# Editing a minibinder against lactose-binding lectin l-2

The starting design is a 66-residue minibinder whose two helices lie against lactose-binding lectin l-2 from Acanthomorphata. The target sequence may be just one domain of that protein.

Target: MYLHSIVLCGLLHALALADPLTQTSTNTSTDLQIQQGSCPETWFSHDGRCYQYVGIKKSWADAELHCLSLDANLVSIHNDNENDFIARLIQDFNPGQEYHWIGFTDTHKEGHWMWTDGSQRDFNAWHEGEPNDNRQIEDCVHINFILPSKWNDMRCDSVYQFVCKAR

Starting binder: DNEELIELFEEFIEEDKEMIEELAGKIKAEKDDEDFDEDKARGLNGMAFFVYAEVKFLEKLIKELQ

Here is the predicted structure of the unmutated complex.
């Protein structure tokens, strides 16, 4: 059954590479675009804010310090459109499906999530069953867990690439 | 006919969704392991992404047949 499905999907992908349909299967929604806009070089614009992809693996704390050195924070995410933009930005720079840090944490008090930039907690995109805080040591958050754009809590000393959001 | 194709694609989508759930279970089990193997989890996550892309592709094909 799974072999049959994988073979069929492989054949459909091969055929679709010569068809405009393949272009749409690899794209995000048409309302999501990666643009530099009015942002500085290497920063990308979304909804009046500037974001930088950082392809260096760091612990969550070191990633936040890196963003701070750029007058930024680890990215905060406040709606579906912003979440999809971040996921697309990551996909464009890292198609290898690696986890990436975002600025959400409960290191200060277990179960009390906050953004490092101090912005309002008004949105989440947890994967089903998350956060589970396995062994009460998973206080930091990354994206692209299992499905695109879904969040998971993880040990803060794991080393991942990340996205900064300008202040 | 289109109805027969749609039913076939819906069956494949159900199979793919079951596979994603199985992969999710393996990824979560690996995350909980004392000896967390990040390379294994990344590989499983990549497979889940691939299968999810197939689901979206099949859903698009069904929409075009309707």
């Amino acid at each position: 059954m799974y072999l049959h499905s994988i073979v069929l999907c492989g054949l459909l992908h091969a055929l679709a590479l010569a068809d405009p349909l393949t272009q749409t299967s690899t794209n995000t929604s048409t309302d999501l675009q990666i643009q530099q806009g009015s942002c500085p070089e290497t920063w990308f614009s979304h909804d009046g804010r500037c974001y930088q992809y950082v392809g260096i693996k760091k612990s969550w704390a070191d990633a936040e310090l890196h963003c701070l050195s750029l007058d930024a924070n680890l990215v905060s995410i406040h709606n579906d459109n912003e979440n999809d933009f971040i996921a697309r930005l990551i996909q464009d720079f890292n198609p290898g499906q690696e986890y990436h840090w975002i600025g959400f944490t409960d290191t200060h008090k277990e179960g009390h999530w906050m953004w490092t930039d101090g912005s309002q907690r008004d949105f989440n995109a947890w994967h089903e069953g998350e956060p589970n805080d396995n062994r009460q040591i998973e206080d930091c958050v990354h994206i692209n867990f299992i499905l695109p754009s879904k969040w998971n809590d993880m040990r803060c000393d794991s080393v991942y690439q990340f996205v900064c959001k300008a202040r | 006919d289109n109805e027969e194709l749609i039913e076939l694609f819906e069956e494949f989508i159900e199979e793919d969704k079951e596979m994603i759930e199985e992969l999710a279970g393996k990824i979560k089990a690996e995350k909980d392991d004392e000896d967390f193997d990040e390379d294994k989890a990344r590989g499983l996550n990549g497979m889940a992404f691939f299968v999810y892309a197939e689901v979206k592709f099949l859903e698009k094909l069904i929409k075009e047949l309707q």

On helix 1, binder A24, I27 and K28 gather around target F145 and I146, while binder K31 reaches an acidic cluster. On helix 2, binder N45, A48, F49 and Y52 follow the target loop from N144 to P148, and binder E38 and R42 meet target Y160 and E98, respectively. Binder F12, M19 and F57 touch the target's N-terminal segment.

All structures and changes in binding described here are computed, and none has been measured. Each step is compared with the reference, meaning the best design so far, and edits always name binder residues.

## Step 1: E18N/F49Y

Q: Could you tell me whether E18N/F49Y improves affinity for the target?

A: No, predicted affinity drops, and the starting design remains the reference. Binder E18 only grazes target Y2, whereas binder F49 rests against target Q97, N144, I146, L147 and P148. Tyrosine adds a hydroxyl that may fit poorly there, but the variant cannot be placed reliably, and neither edit is tested alone.

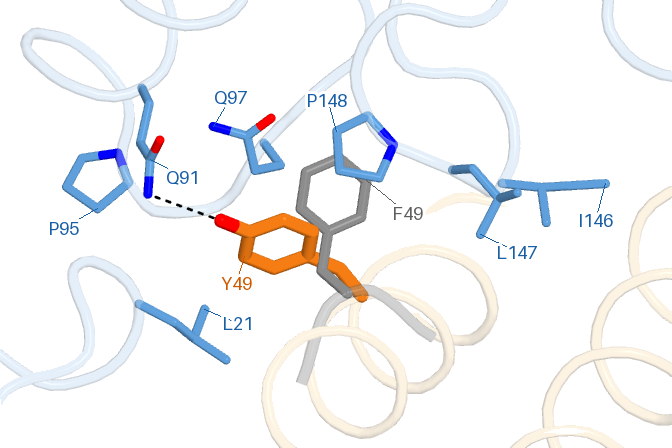
F49Y, with the old side chain gray, the new one orange, and target residues including Q97, I146, L147 and P148 blue. Here and below, any dashes link polar atoms that lie close in one sampled model; the text follows the consensus of the predictions, so the two can differ.

## Step 2: K60M

Q: Suppose K60M were present. Would the design become a poorer binder?

A: No, it is predicted to be about as good as before, and the edit is not kept. Neither lysine nor methionine makes a lasting target contact from this helix 2 position, which may be why losing the charge matters little.

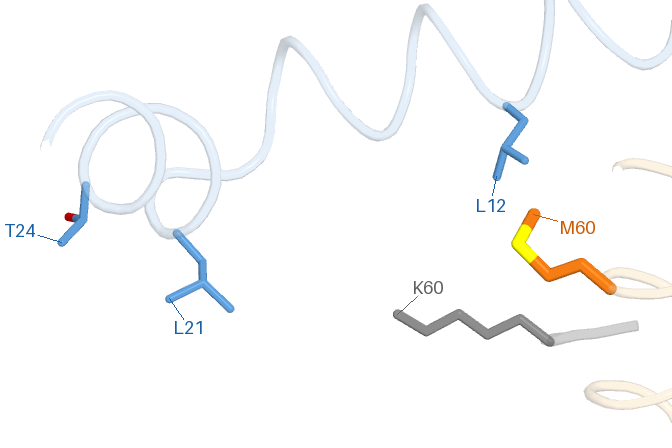
K60M, shown with target L12, L21 and T24.

## Step 3: E38F/K60A

Q: Is E38F/K60A favourable or unfavourable for binding?

A: Unfavourable, by prediction, so the reference stands. Binder E38 lies against target Y160, and phenylalanine replaces its flexible acid with a bulky ring. Since binder position 60 tolerates methionine, E38F is the likelier cause, though alanine is not tested separately and no dependable structure emerges.

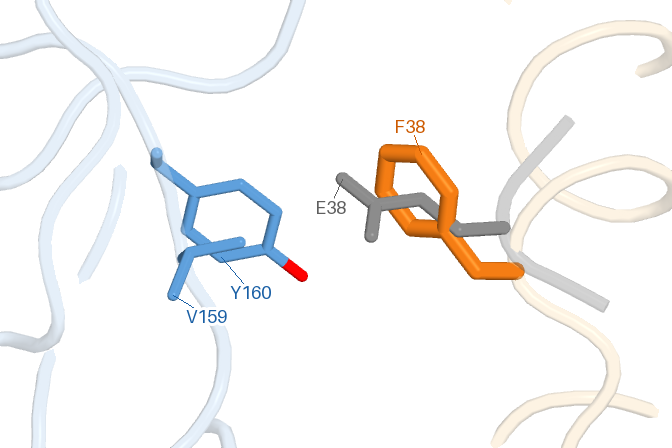
E38F, shown with target V159 and Y160.

## Step 4: F12V/M19V

Q: Suppose F12V/M19V were introduced. What would happen to binding?

A: Little change is expected, and neither edit is kept. On helix 1, the shorter V12 loses phenylalanine's contacts with target H4 and L8, while binder V19 still reaches target Y2. Binder F50 gains a contact with target H13. Either that compensates, or the lost packing contributes little.

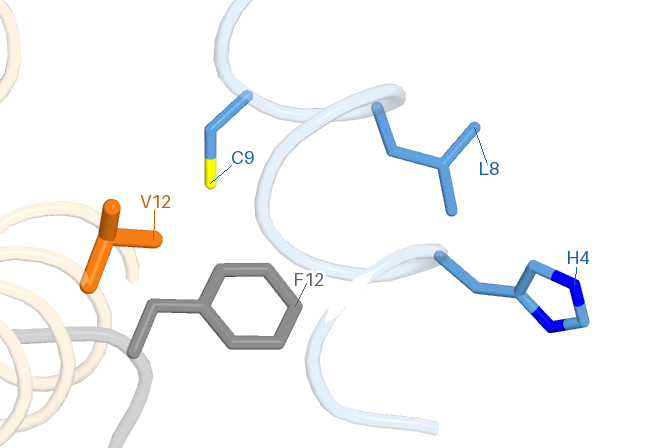
F12V, shown with target H4, L8 and C9.

## Step 5: A24I/D33S

Q: Does binding rise after A24I/D33S?

A: No, predicted binding falls sharply, and both edits are discarded. Binder A24 sets its methyl group against target I146, while D33, in the binder's loop, only brushes target R135. A branched isoleucine may crowd a spot suited to alanine. That remains an inference, since the edits come together and the variant's placement is uncertain.

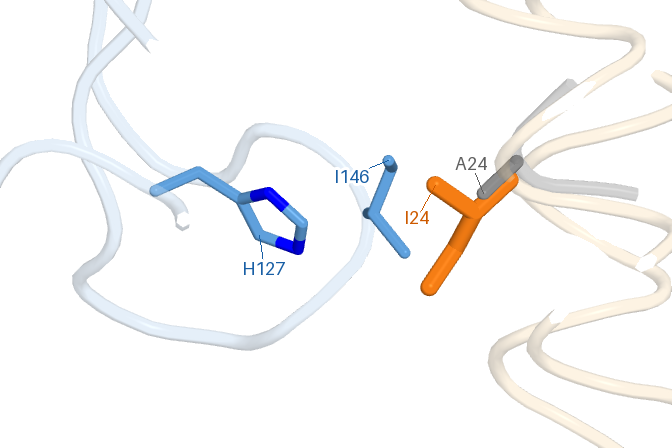
A24I, shown with target H127 and I146.

## Step 6: N45D

Q: Could you tell me whether N45D improves affinity?

A: No, computed affinity drops, so N45 stays. This helix 2 asparagine touches target Y99 and hydrogen bonds both to it and to the backbone of target N144 and I146. Aspartate is similar in size, but carries a charge and lacks the amide's hydrogen bond donor. It probably disrupts this network, although no trustworthy model of the variant shows how.

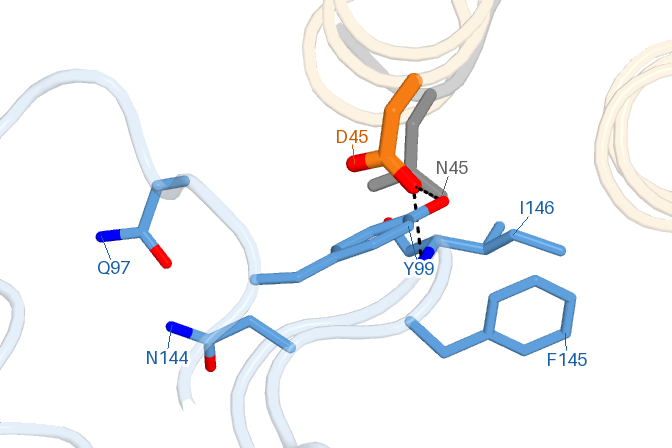
N45D, shown with target Y99, N144, F145 and I146.

## Step 7: E15Q/K31E/E54D

Q: With E15Q/K31E/E54D present, would the design bind more poorly?

A: Yes, it is predicted to be a poorer binder, and the reference holds. Binder K31 forms salt bridges with target E130, E138 and D153, and hydrogen bonds to target N132, N152 and the D153 backbone. Glutamate would probably be repelled there. Binder E15 and E54 scarcely reach the target, making the charge reversal the main suspect, but it is not isolated and the new contacts are unresolved.

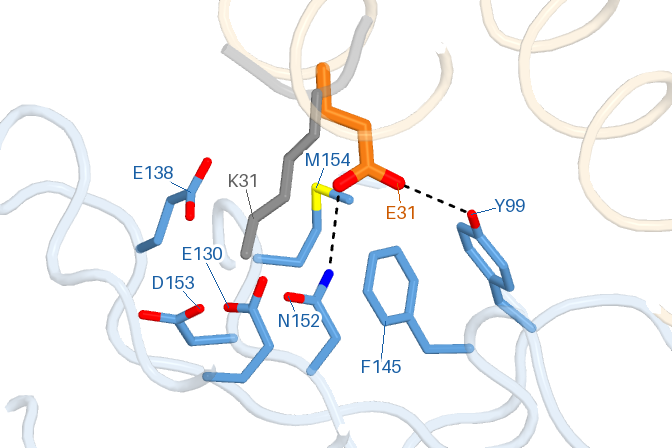
K31E, shown with target E130, E138, N152 and D153.

## Step 8: E18Q/K31N/F49Y

Q: Would you call E18Q/K31N/F49Y favourable or unfavourable for binding?

A: The prediction is unfavourable, and nothing is carried forward. Asparagine at binder position 31 is short and neutral, so it cannot replace lysine's salt bridges. However, F49Y also alters the packing on helix 2, and E18Q changes a marginal contact. With no reliable bound arrangement, their effects cannot be separated.

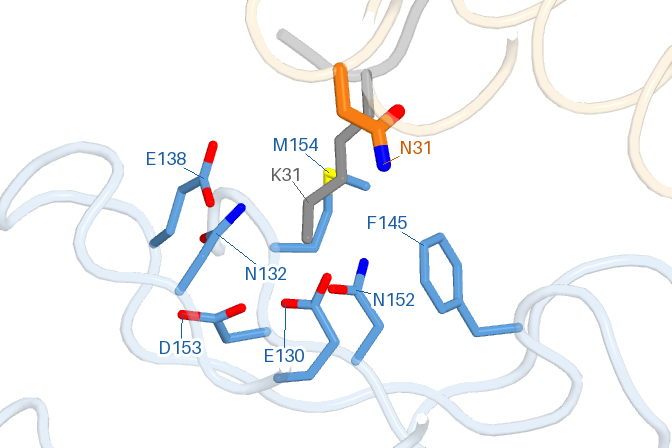
K31N, shown with target E130, N132, E138 and D153.

## Step 9: R42Q

Q: What would happen to binding if R42Q were introduced?

A: It is expected to improve, and this design becomes the reference. Binder R42 touches target E98 but brings its positive charge near target K57. Glutamine keeps the E98 contact, adds packing with target Y99 and hydrogen bonds to that residue's backbone. Less repulsion and the new bond plausibly outweigh a lost contact between binder A48 and target I146.

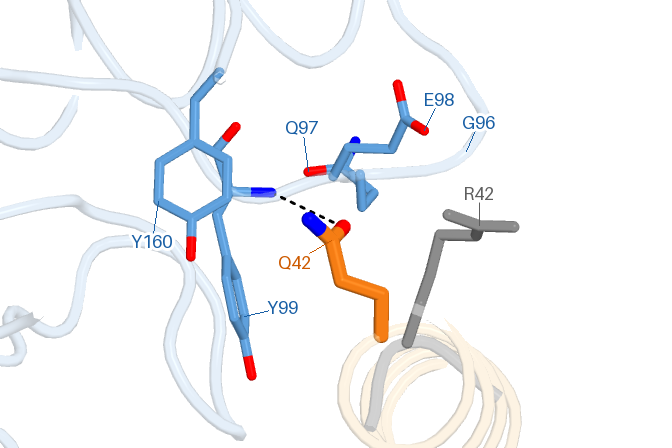
R42Q, shown with target Q97, E98 and Y99.

## Step 10: E14K/A41V/Q42R

Q: Can you determine whether binding rises after E14K/A41V/Q42R?

A: It falls in the prediction, so the reference keeps Q42. Arginine forms a salt bridge with target E98, but again approaches target K57 and gives up the bond to the target Y99 backbone. Binder V41 makes fuller contact with target Y99, binder position 14 stays off the interface, and binder K31 loses its bond to target N132. Given step 9, the return of arginine is the likeliest cause.

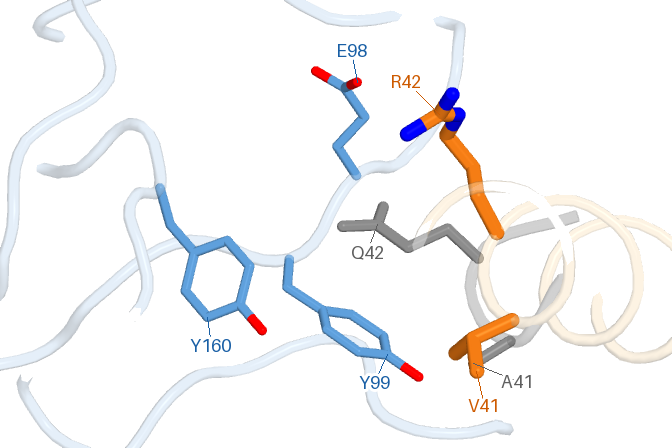
Q42R and A41V, shown with target E98, Y99 and Y160.

## Step 11: I27S/K28E/F49L

Q: Could you say whether I27S/K28E/F49L improves affinity?

A: No, modelled affinity drops steeply, and the edits are dropped. Binder I27 and K28 cover target F145 and I146, and the lysine also hydrogen bonds to the backbone of target E128. Serine offers less nonpolar surface, glutamate brings a negative charge toward an acidic region, and leucine removes the ring at binder position 49. Any of these could contribute, and the variant finds no convincing position on the target.

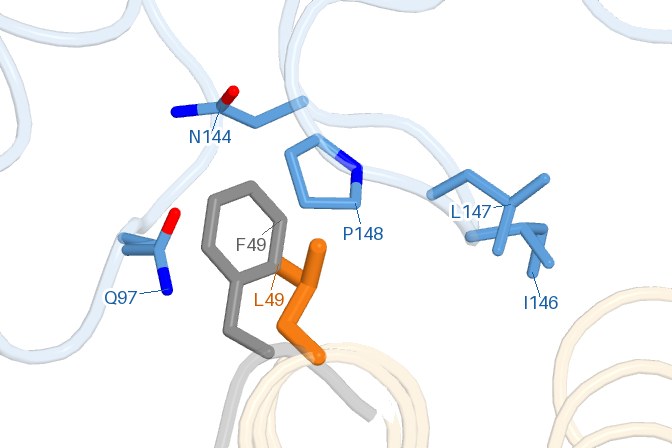
F49L, shown with target Q97, N144, I146, L147 and P148.

## Step 12: F12W

Q: Suppose F12W were present. Would binding be poorer?

A: No, predicted binding is about the same, and the reference is unchanged. In this reference, binder F12 has no persistent target contact. The larger tryptophan reaches target H4, and binder F57 picks up target L8, yet these extra contacts bring no clear benefit.

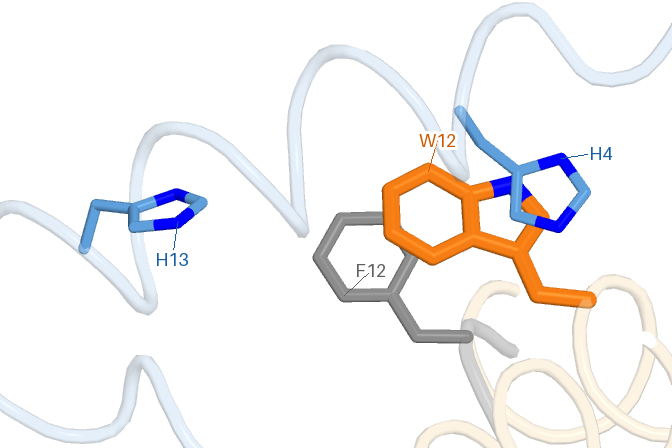
F12W, shown with target H4 and H13.

## Step 13: E38D/F57S

Q: Is E38D/F57S favourable or unfavourable for binding?

A: Favourable, as computed, and both edits join R42Q in the reference. Binder E38 by now hydrogen bonds to target Y160 as well as resting against it, and the shorter aspartate does the same. Serine at binder position 57 removes a hydrophobic ring that only skims target L15. These contacts do not explain the gain, and neither edit can be credited alone.

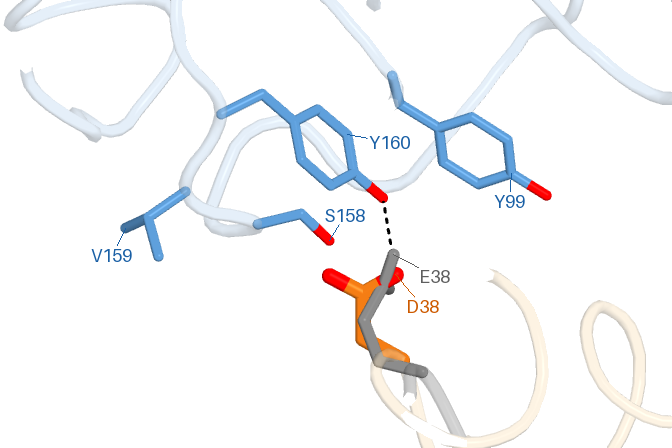
E38D, shown with target Y99, S158, V159 and Y160.

## Step 14: Q42H/F49Y

Q: Suppose Q42H/F49Y were introduced. How would binding respond?

A: It is predicted to weaken greatly, so neither edit is kept. Binder H42 preserves glutamine's contacts and adds target Y160. Binder Y49 gains a hydrogen bond to target Q91 and still touches target Q97 and P148, but loses target N144, I146 and L147. Trading loop packing for a polar bond may be costly. Every variant containing F49Y fares worse, though it always comes with other edits.

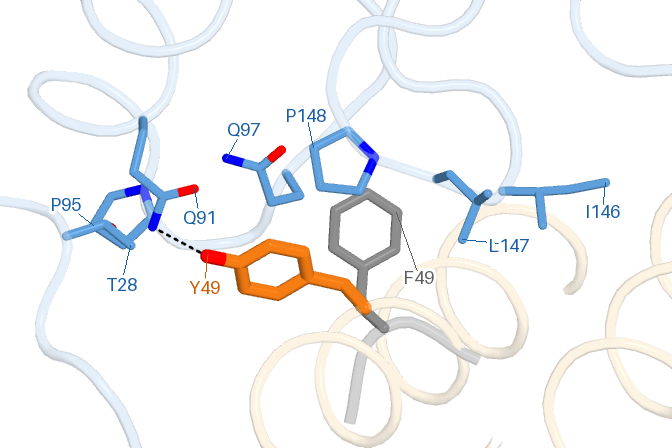
F49Y, shown with target Q91, Q97, I146, L147 and P148.

## Step 15: I20V/D32Y/D33Q

Q: Does binding rise with I20V/D32Y/D33Q?

A: No, computed binding falls, and the reference stays. Here binder D32 hydrogen bonds to target N132 and N134. Tyrosine bonds to and leans on target N132, but lets go of N134. Binder Q33 loses a faint contact with target R135, and binder position 20 remains marginal. The lost N134 interaction may matter, but it is not isolated.

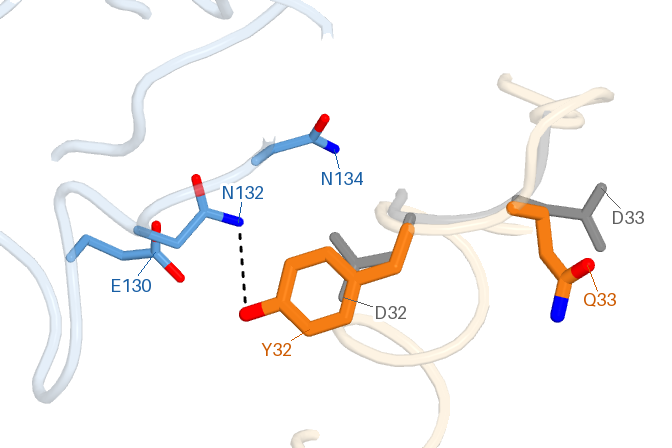
D32Y and D33Q, shown with target E130, N132 and N134.

## Step 16: F12W/M19L/F49I

Q: Could you tell me whether F12W/M19L/F49I improves affinity?

A: Yes, predicted affinity improves, and all three edits enter the reference. Binder W12 meets target H4 and V7 instead of H4 and L8, and binder L19 meets target M1 instead of Y2. Binder I49 keeps target Q97, L147 and P148 while releasing N144 and I146. Meanwhile, binder A48 regains target I146, and binder D16 gains a hydrogen bond to target H4. F12W alone looks neutral in step 12, so the gain may come from the other edits or from the combination.

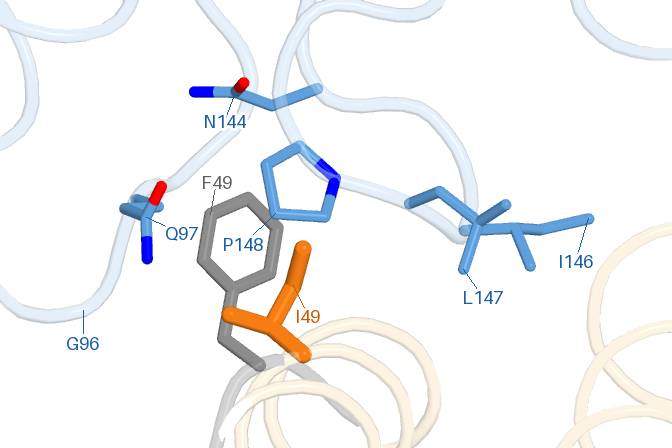
F49I, shown with target Q97, N144, I146, L147 and P148.

## Step 17: F50A/E54A

Q: With F50A/E54A present, would the design become a poorer binder?

A: No, it is expected to bind about as well, and the reference is retained. Binder E54 touches target H4 and hydrogen bonds to the side chain and backbone of target S5, whereas alanine meets target G10. Binder position 50 makes only glancing contacts either way. Binder D16 and L61 also lose target H4 and L12, respectively. That these losses cost so little suggests the contacts with the target's N-terminal segment are replaceable.

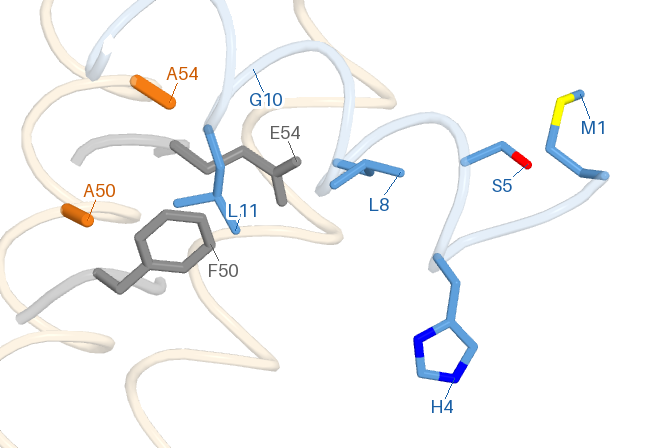
E54A and F50A, shown with target H4, S5, G10 and L11.

## The final design and what the target favours

The best design is the reference from step 16, carrying F12W/M19L/E38D/R42Q/F49I/F57S. It is predicted to bind far better than the start, and its interface is modelled with confidence.

Final binder: DNEELIELFEEWIEEDKELIEELAGKIKAEKDDEDFDDDKAQGLNGMAIFVYAEVKSLEKLIKELQ

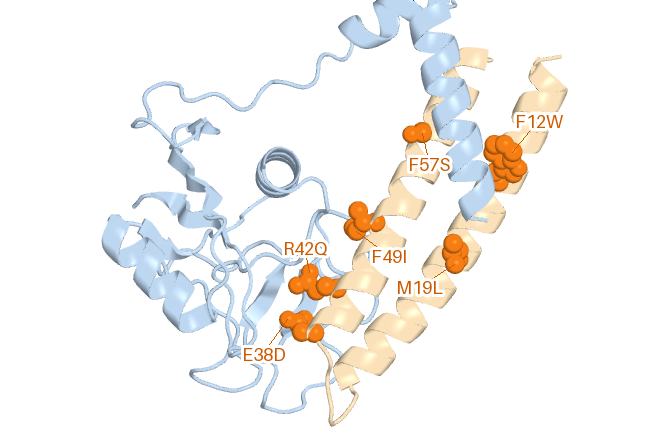
The whole final complex, with the target pale blue, the binder pale orange and side chains that differ from the start as orange spheres.

The predictions favour a close nonpolar fit around target F145 to P148. The binder supplies it with small alanines at 24 and 48, plus I27, the long side chain of K28, I49 and Y52. Binder position 49 need not be aromatic, since isoleucine serves in the best design. Contacts with the target's N-terminal segment appear more forgiving.

Around that patch, the predictions favour matched polar groups on the binder: a positive K31 for target E130, E138 and D153, and neutral amides at 42 and 45 for target Y99 and the nearby backbone. The best design also places a short acid, binder D38, against target Y160.

The clearest things to avoid on the binder are arginine at 42 and aspartate at 45. Less directly, because the edits come in groups, the predictions also argue against bulk at 24, aromatic rings at 32 or 38, tyrosine at 49, and giving up I27, K28 or K31.